Biochemist: This site on the albumin domain of human afamin mixes greasy helical surfaces with charged and polar side chains. How does a nanobody cover the first without stranding the second?

The target is: LPTQPRDIENFNSTQKFIEDNIEYITIIAFAQYVQEATFEEMEKLVKDMVEYKDRCMADKTLPECSKLPNNVLQEKICAMEGLPQKHNFSHCCSKVDAQRRLCFFYNKKSDVGFLPPFPTLDPEEKCQAYESNRESLLNHFLYEVARRNPFVFAPTLLTVAVHFEEVAKSCCEEQNKVNCLQTRAIPVT

The starting nanobody is: EVQLVESGGGLVQPGRSLTLSCAASGFTVDDSFVGWYRQAPGKQRELVALILDDATAYADSVKGRFTISRDNAKNSIYLQMNSLRPEDTALYYCAKYGPNPFDFFGGEELYWGQGTQVTVSS

Predicted structure:
């Protein structure tokens, strides 16, 4: 995650910010495009996108590195075996360029009533998850927030995730974890 | 400063046509992701039509009846609405998604105009 909120607010024109945060940006974009995708399906895409970024950092002359990142993301989503059929977006994958981009955008659902309620953890479970695997806790949070907020600007979601982590970090060290987490809870709707 | 000013709304009879216009300033419509949304009383704002480059997309409820277009010389976006129905009654908004450094559509900063009312009734 970004280490400072100001870095999030200033990312509009920086390639370095994208390279440093490709994992989280991919989580947000995929969860927003394919709202019913499982977390496990998202993890596969994140790994592929990180590897893509690493190849392009090593050799910017590769043909894949001259493409727009969103086009690469959509190509990889469409190449995930069975995924376009499972989540009913095959018609987007038969399109190219701007038509594909518009198709994925139009496929987003602002009424998220088809999703289960936002999963909540008891304060003790949240702190245990944070201690045992902080990254997994944060990635699950970001995934669940992004799929329920498909039109929210990605830097805004990253700011929410930074705050979520700060609350967990500080509250899980306190004796009254429950009160701390409840009073500093982030509204996720 | 991004500004979007809608016009062309009015009261019309079912089956008639209207053209909505959106004058844009502070950005160029030619290279922007823009569109039209509408909000009927008591309902959520819904997407009507989008244009990006030469690609267009439409809500199912308006396909074949509405056409989005732009005039780059006038920096304007249009919505041609034919065969209007009472269910098309709504406040229509022109909208722009800001540039996204990630080149991801959706989750971008969104700008709205004030809207123009379209009322379809006999």
């Amino acid at each position: 995650l970004p280490t400072q909120p100001r870095d999030i607010e200033n990312f509009n024109s920086t390639q370095k910010f994208i390279e440093d945060n490709i994992e989280y940006i991919t989580i947000i974009a995929f969860a927003q495009y394919v709202q019913e995708a499982t977390f496990e399906e998202m993890e596969k895409l994140v790994k592929d996108m990180v590897e893509y970024k690493d190849r392009c950092m090593a050799d910017k002359t590769l043909p894949e590195c001259s493409k727009l990142p969103n086009n690469v993301l959509q190509e990889k989503i469409c190449a995930m075996e069975g995924l376009p059929q499972k989540h009913n977006f095959s018609h987007c994958c038969s399109k190219v360029d701007a038509q594909r981009r518009l198709c994925f955008f139009y496929n987003k659902k602002s009424d998220v009533g088809f999703l289960p309620p936002f999963p909540t953890l008891d304060p003790e479970e949240k702190c245990q998850a944070y201690e045992s695997n902080r990254e997994s806790l944060l990635n699950h949070f970001l995934y669940e927030v992004a799929r329920r907020n498909p039109f929210v600007f990605a830097p805004t979601l990253l700011t929410v995730a930074v705050h979520f982590e700060e609350v967990a970090k500080s509250c899980c060290e306190e004796q009254n974890k429950v009160n701390c987490l409840q009073t500093r809870a982030i509204p996720v709707t | 400063e991004v500004q979007l000013v809608e016009s062309g709304g009015g009261l019309v009879q079912p089956g008639r046509s209207l053209t909505l216009s959106c004058a844009a300033s502070g950005f160029t419509v030619d290279d922007s992701f823009v569109g039209w949304y509408r909000q009927a009383p008591g309902k959520q704002r819904e997407l009507v039509a989008l244009i990006l480059d030469d690609a267009t997309a439409y809500a199912d409820s308006v396909k074949g009846r509405f056409t989005i277009s732009r005039d780059n010389a006038k920096n304007s976006i249009y919505l041609q609405m034919n065969s209007l129905r009472p269910e098309d009654t709504a406040l229509y908004y022109c909208a722009k998604y800001g540039p996204n450094p990630f080149d991801f559509f959706g989750g971008e900063e969104l700008y709205w105009g004030q809207g123009t009312q379209v009322t379809v009734s006999s």

Structural biologist: All the structures and binding effects here come from computation, not measurement. Numbering runs sequentially along each chain, without an antibody scheme.

Biochemist: The first round is A57I, in the binder's CDR2.

Structural biologist: The starting design has no reliable placement, so Ala57 has no assignable contacts. The edit is computed to be favorable and gives the new running best. Ile57 rests against target Leu102 and Tyr106, where its larger hydrocarbon side chain probably helps anchor the loop.

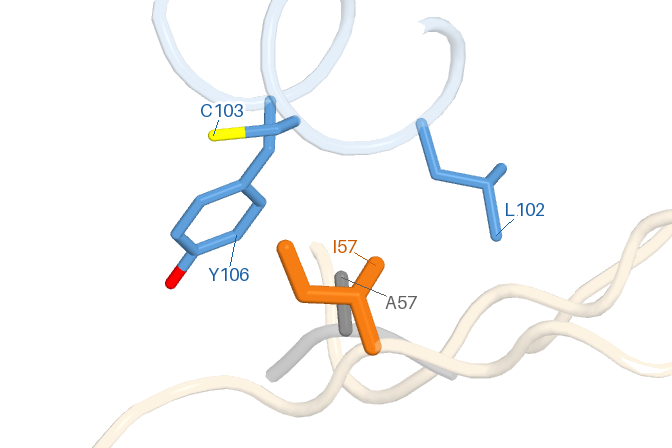
A57I beside target Leu102 and Tyr106, with the old side chain gray, the new one orange and target residues blue. The close-ups each come from a single predicted structure, whose polar contacts are dashed; the text goes by what most predictions agree on, which may be fewer bonds.

Biochemist: What about F102L, in CDR3?

Structural biologist: Phe102 only grazes target Asn12 and Ser13. The variant ranks about level with the running best and is not kept. Leu102 meets target Ser13 and Ile18 in a shifted pose, while binder Glu108 loses its salt bridge to target Arg101, so gains and losses may cancel.

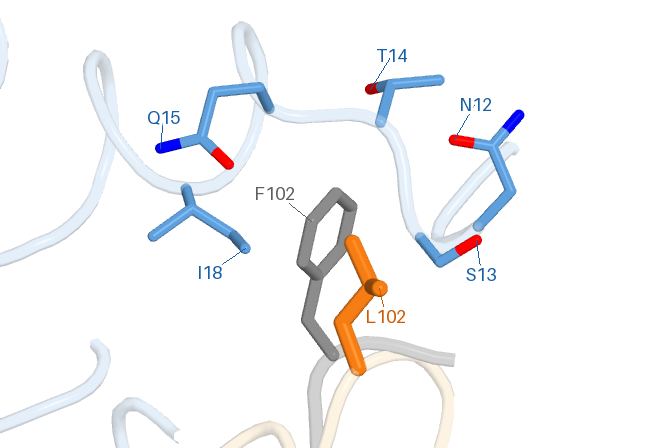
F102L near target Asn12, Ser13 and Ile18.

Biochemist: And F102L together with N100G?

Structural biologist: Asn100 has no lasting partner, and Phe102 only its glancing ones. Predicted binding hardly changes, so neither edit stays. The binder moves, Gly100 brushes target Asn12, and Leu102 reaches target Phe11, Ile18 and Ile25. Contacts lost by binder Leu50 and Thr56 may offset that packing.

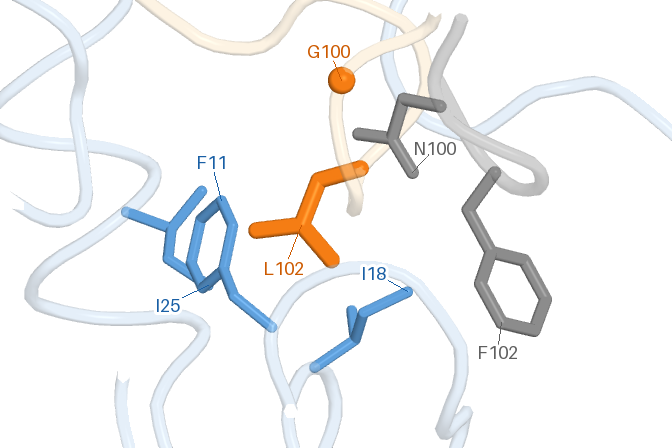
N100G and F102L with target Phe11, Ile18 and Ile25, the old binder overlaid on the new pose.

Biochemist: Suppose F102L comes with P101Y instead.

Structural biologist: Pro101 lies against target Ser13, which Phe102 also skims. This pair ranks about the same, leaving the running best in place. In the altered pose Tyr101 finds no steady partner, and Leu102 meets target Arg101. That arginine trades its salt bridge from binder Asp103 to Asp53, apparently an even exchange.

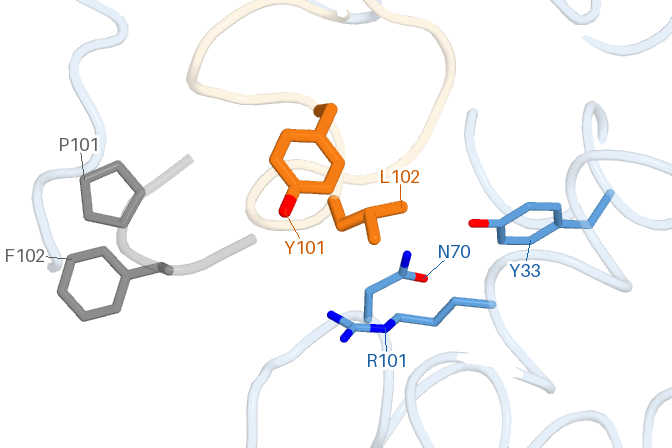
P101Y and F102L with target Tyr33, Asn70 and Arg101, the old binder overlaid on the new pose.

Biochemist: How does D30S in CDR1 fare with Y97L, F102L and E108V in CDR3?

Structural biologist: Asp30 has no stable contact and Phe102 only faint ones, but Tyr97 touches target Phe105 and Glu108 pairs with target Arg101. The combination is predicted to bind more weakly and is dropped. No dependable pose remains. Losing the ring at binder position 97 may matter, though this round cannot isolate it.

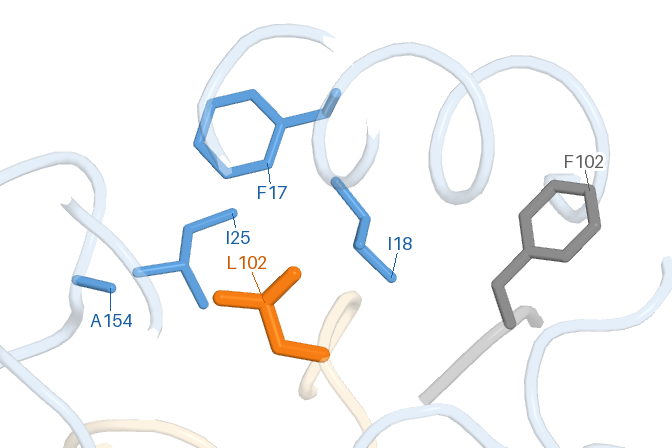
F102L with target Phe17, Ile18 and Ile25, the old binder overlaid on the new pose.

Biochemist: What happens with I57K, P99A, F105L and G106P?

Structural biologist: Ile57 covers target Leu102 and Tyr106, and binder Phe105 sits among target Ile25, Ala29, Met49, Pro69 and Leu73. Pro99 skims target Glu9, and Gly106 the target helix around Ala29. The set ranks lower and is discarded. It cannot be placed with confidence, plausibly because two hydrophobic anchors change while proline restricts the loop.

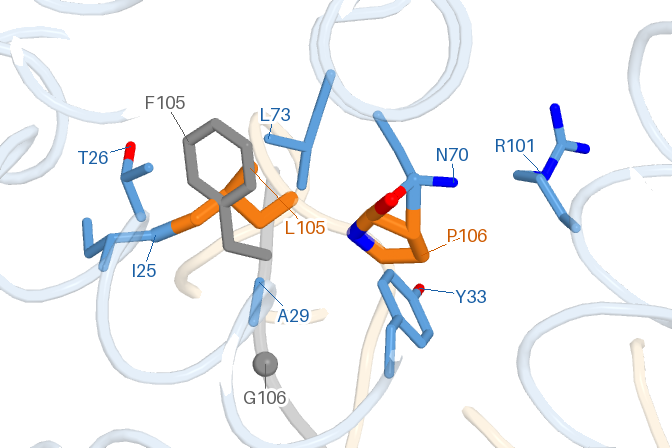
F105L and G106P near target Ile25, Ala29 and Leu73.

Biochemist: And L52D alone, in CDR2?

Structural biologist: Leu52 nestles against target Ala98, Arg101 and Leu102. The edit is computed to be unfavorable, so leucine stays. With no reliable pose, I can only infer that a short, charged side chain suits this packing site poorly, despite the nearby arginine.

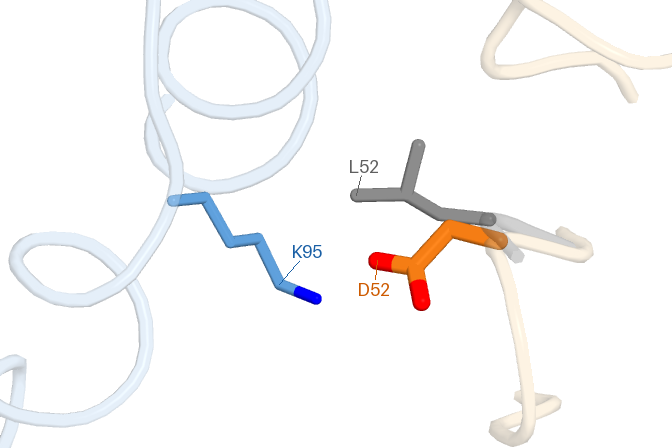
L52D with target Lys95, the old binder overlaid on the new pose.

Biochemist: What does aspartate do in CDR3, as F104D?

Structural biologist: Phe104 contacts target Ile18, Ile25 and Pro69. The computed effect is roughly neutral, and the edit is not adopted. Asp104 makes a backbone hydrogen bond with target Asn70 and a salt bridge to target Arg101, which binder Asp103 gives up. New packing by binder Pro101 and Phe102 may compensate for the missing ring.

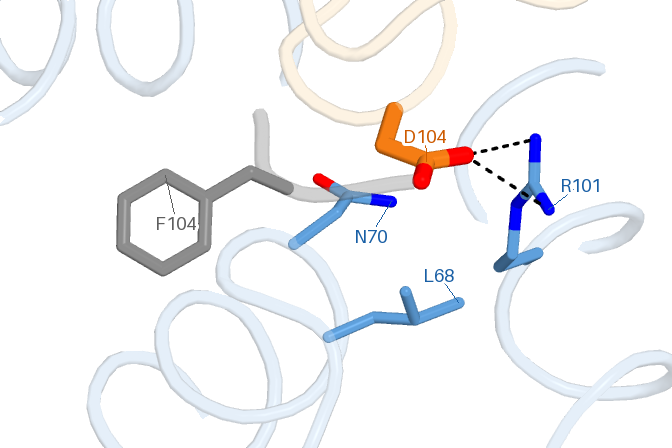
F104D with target Leu68, Asn70 and Arg101, the old binder overlaid on the new pose.

Biochemist: Next come P99K, P101H, D103Y and F105H, all in CDR3.

Structural biologist: The prolines lie by target Glu9 and Ser13, Asp103 pairs with target Arg101, and binder Phe105 occupies the patch around target Ile25. The ranking barely moves, and the running best stands. Lys99 grazes target Asn12, while Tyr103 packs by target Ile25 and hydrogen-bonds to Thr26. His101 and His105 make backbone bonds with target Asn70 and Phe153, respectively. The shifted loop seems to find a comparable fit.

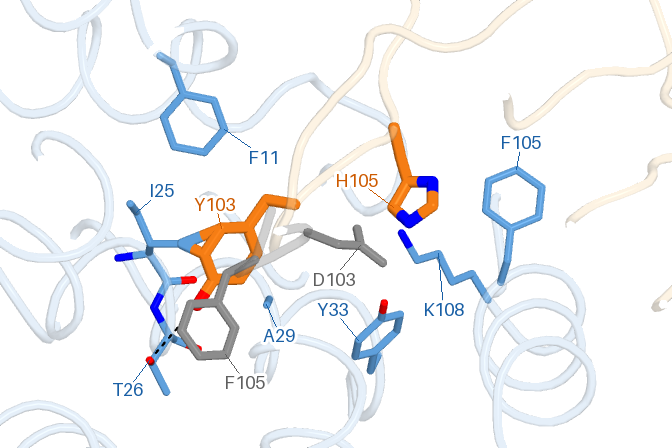
D103Y and F105H with target Ile25, Thr26 and Phe105, the old binder overlaid on the new pose.

Biochemist: What about T56Q, in CDR2?

Structural biologist: Thr56 has a backbone hydrogen bond with target Gln99. Binding is predicted to be much the same, so threonine remains. Gln56 merely brushes target Gln99 and Leu102, but the pose shifts and binder Asp60 gains a hydrogen bond to target Tyr106, perhaps making up the difference.

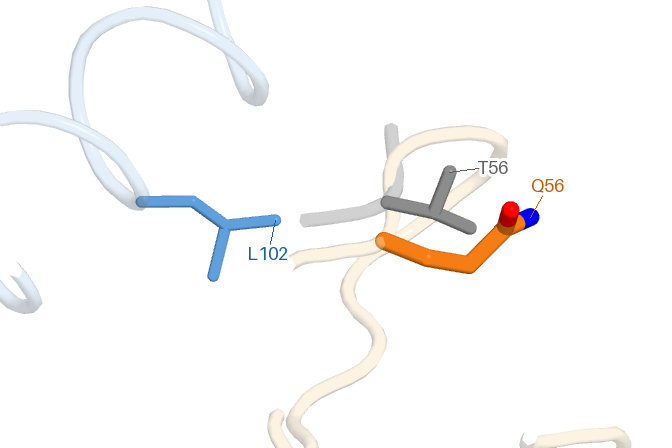
T56Q beside target Leu102.

Biochemist: And P99G, F102V, F104P and E109Q together?

Structural biologist: Pro99 and Phe102 touch the target lightly, Phe104 lies on target Ile18, Ile25 and Pro69, and Glu109 on target Pro5 and Phe153. This variant ranks lower and is set aside. Its placement is uncertain. Removing two rings and relocating a proline could disrupt CDR3, but no single edit can be blamed.

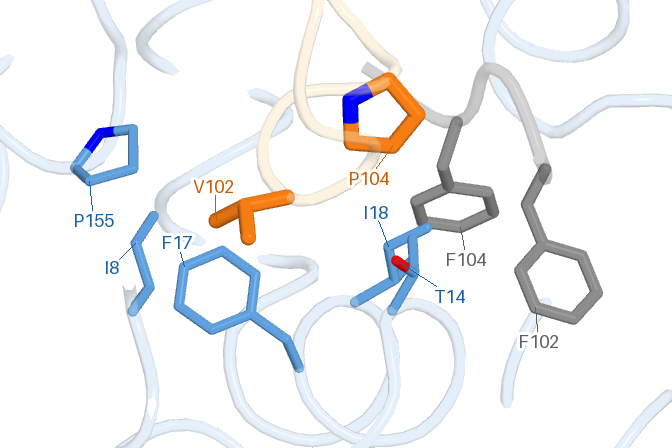
F102V and F104P with target Thr14, Phe17 and Ile18, the old binder overlaid on the new pose.

Biochemist: How about P99A, F102P, F104Y and E108A?

Structural biologist: The first three start from those same contacts, and Glu108 from its bridge to target Arg101. The result ranks alongside the running best without replacing it. The binder repositions, with Ala99 on target Phe153, Ala108 just reaching it, and Pro102 on target Thr3. Tyr104 packs against target Thr14, Phe17, Ile18 and Phe153, possibly balancing the lost salt bridges.

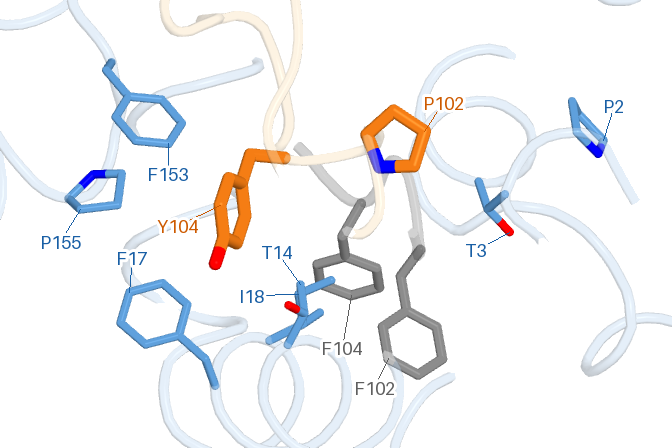
F102P and F104Y near target Thr3, Phe17, Ile18 and Phe153.

Biochemist: What does E108V do by itself?

Structural biologist: It removes the carboxylate that pairs with target Arg101. Predicted binding is essentially unchanged, and the edit is not retained. Val108 meets target Phe105 in a shifted pose, suggesting that this salt bridge is replaceable.

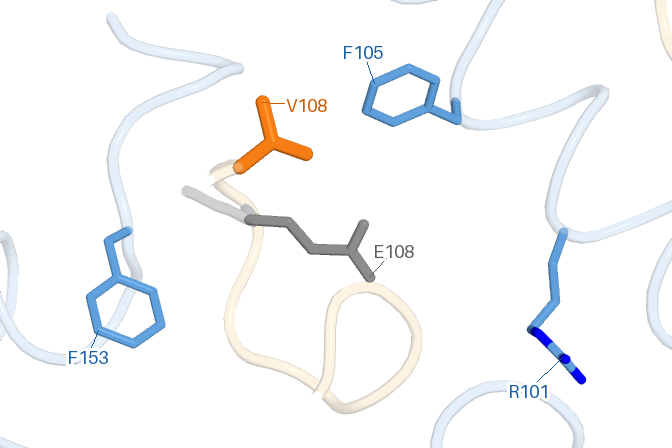
E108V with target Arg101, Phe105 and Phe153.

Biochemist: And Y97F with E109Q?

Structural biologist: Tyr97 leans on target Phe105, and Glu109 on target Pro5 and Phe153. The pair is predicted to bind more tightly and joins A57I in the running best. Phe97 keeps the ring contact, Gln109 has no steady partner, and binder Glu108 loses its salt bridge. Those contacts do not explain the gain, though shedding a hydroxyl and a charge might lower the cost of displacing water.

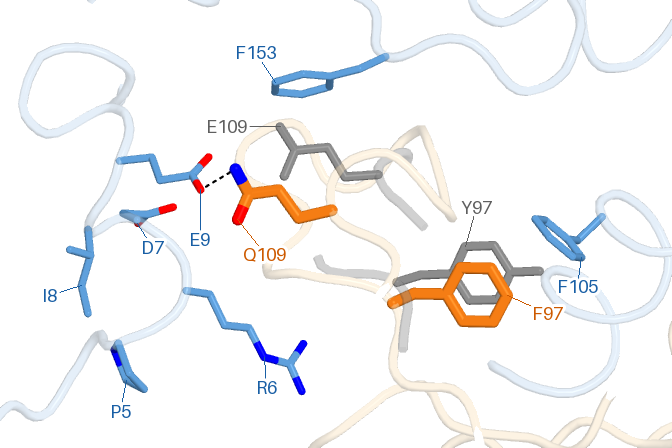
Y97F and E109Q with target Pro5, Phe105 and Phe153.

Biochemist: On that background, what about V34M in CDR1 with P101Y, F102L and E108V?

Structural biologist: In this running best, Val34 and Pro101 lack stable contacts, Glu108 grazes target Phe153, and Phe102 lies among target Phe17, Ile18, Ile25, Ala154 and Pro155. The variant ranks far higher, and all four edits are kept.

Tyr101 hydrogen-bonds to the backbone of target Glu9 and packs against Asn10, Phe11 and Thr14. Leu102 skims target Ile8 and Thr14, while Met34 and Val108 have no steady partners. As the pose shifts, binder Phe104 gains target Ile18 and Ile22, and binder Asp103 bonds to target Asn70. The loop probably seats better as a whole. The three CDR3 edits bring no gain in earlier settings and V34M is never tried alone, so none earns separate credit.

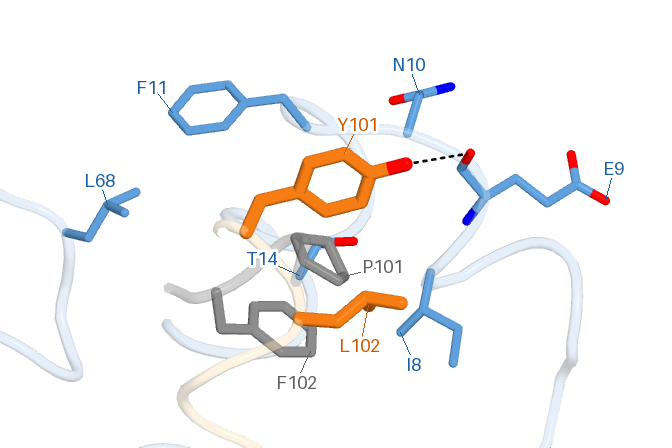
P101Y and F102L with target Glu9, Asn10, Phe11 and Thr14, the old binder overlaid on the new pose.

Biochemist: Which design is best overall?

Structural biologist: The one carrying V34M, A57I, Y97F, P101Y, F102L, E108V and E109Q. It ranks far higher than the start, with moderate confidence in its predicted interface.

Its sequence is: EVQLVESGGGLVQPGRSLTLSCAASGFTVDDSFMGWYRQAPGKQRELVALILDDATIYADSVKGRFTISRDNAKNSIYLQMNSLRPEDTALYYCAKFGPNYLDFFGGVQLYWGQGTQVTVSS

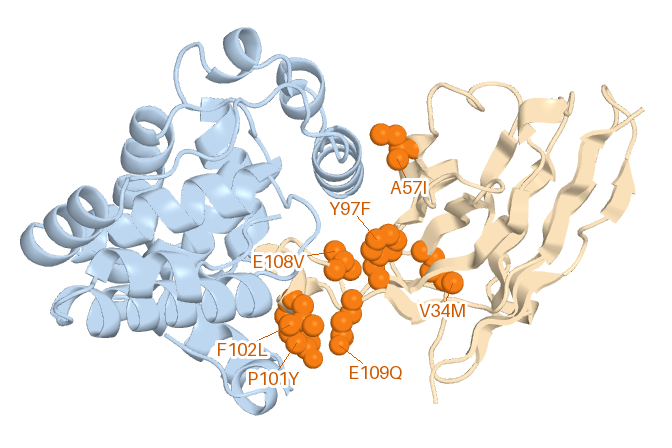
The final complex, with the target pale blue, the binder pale orange and side chains that differ from the start as orange spheres.

Biochemist: So what does this target want from a binder?

Structural biologist: The predictions favor covering two hydrophobic patches. Around target Leu102, Phe105 and Tyr106, they favor aliphatic side chains at binder positions 50, 52 and 57, with rings at 33 and 97. Around target Ile18, Ile25 and Phe153, binder Phe104 and Phe105 carry the packing, flanked by Tyr101, whose side chain offers both a ring and a hydroxyl. Binder Asn100 and Asp103 supply polar partners for target Arg101, and Asp103 also for Asn70.

The predictions argue against aspartate at binder position 52 and, less specifically, against stripping several hydrophobic contacts at once without replacing them. They give little reason to chase salt bridges, which come and go with little computed effect.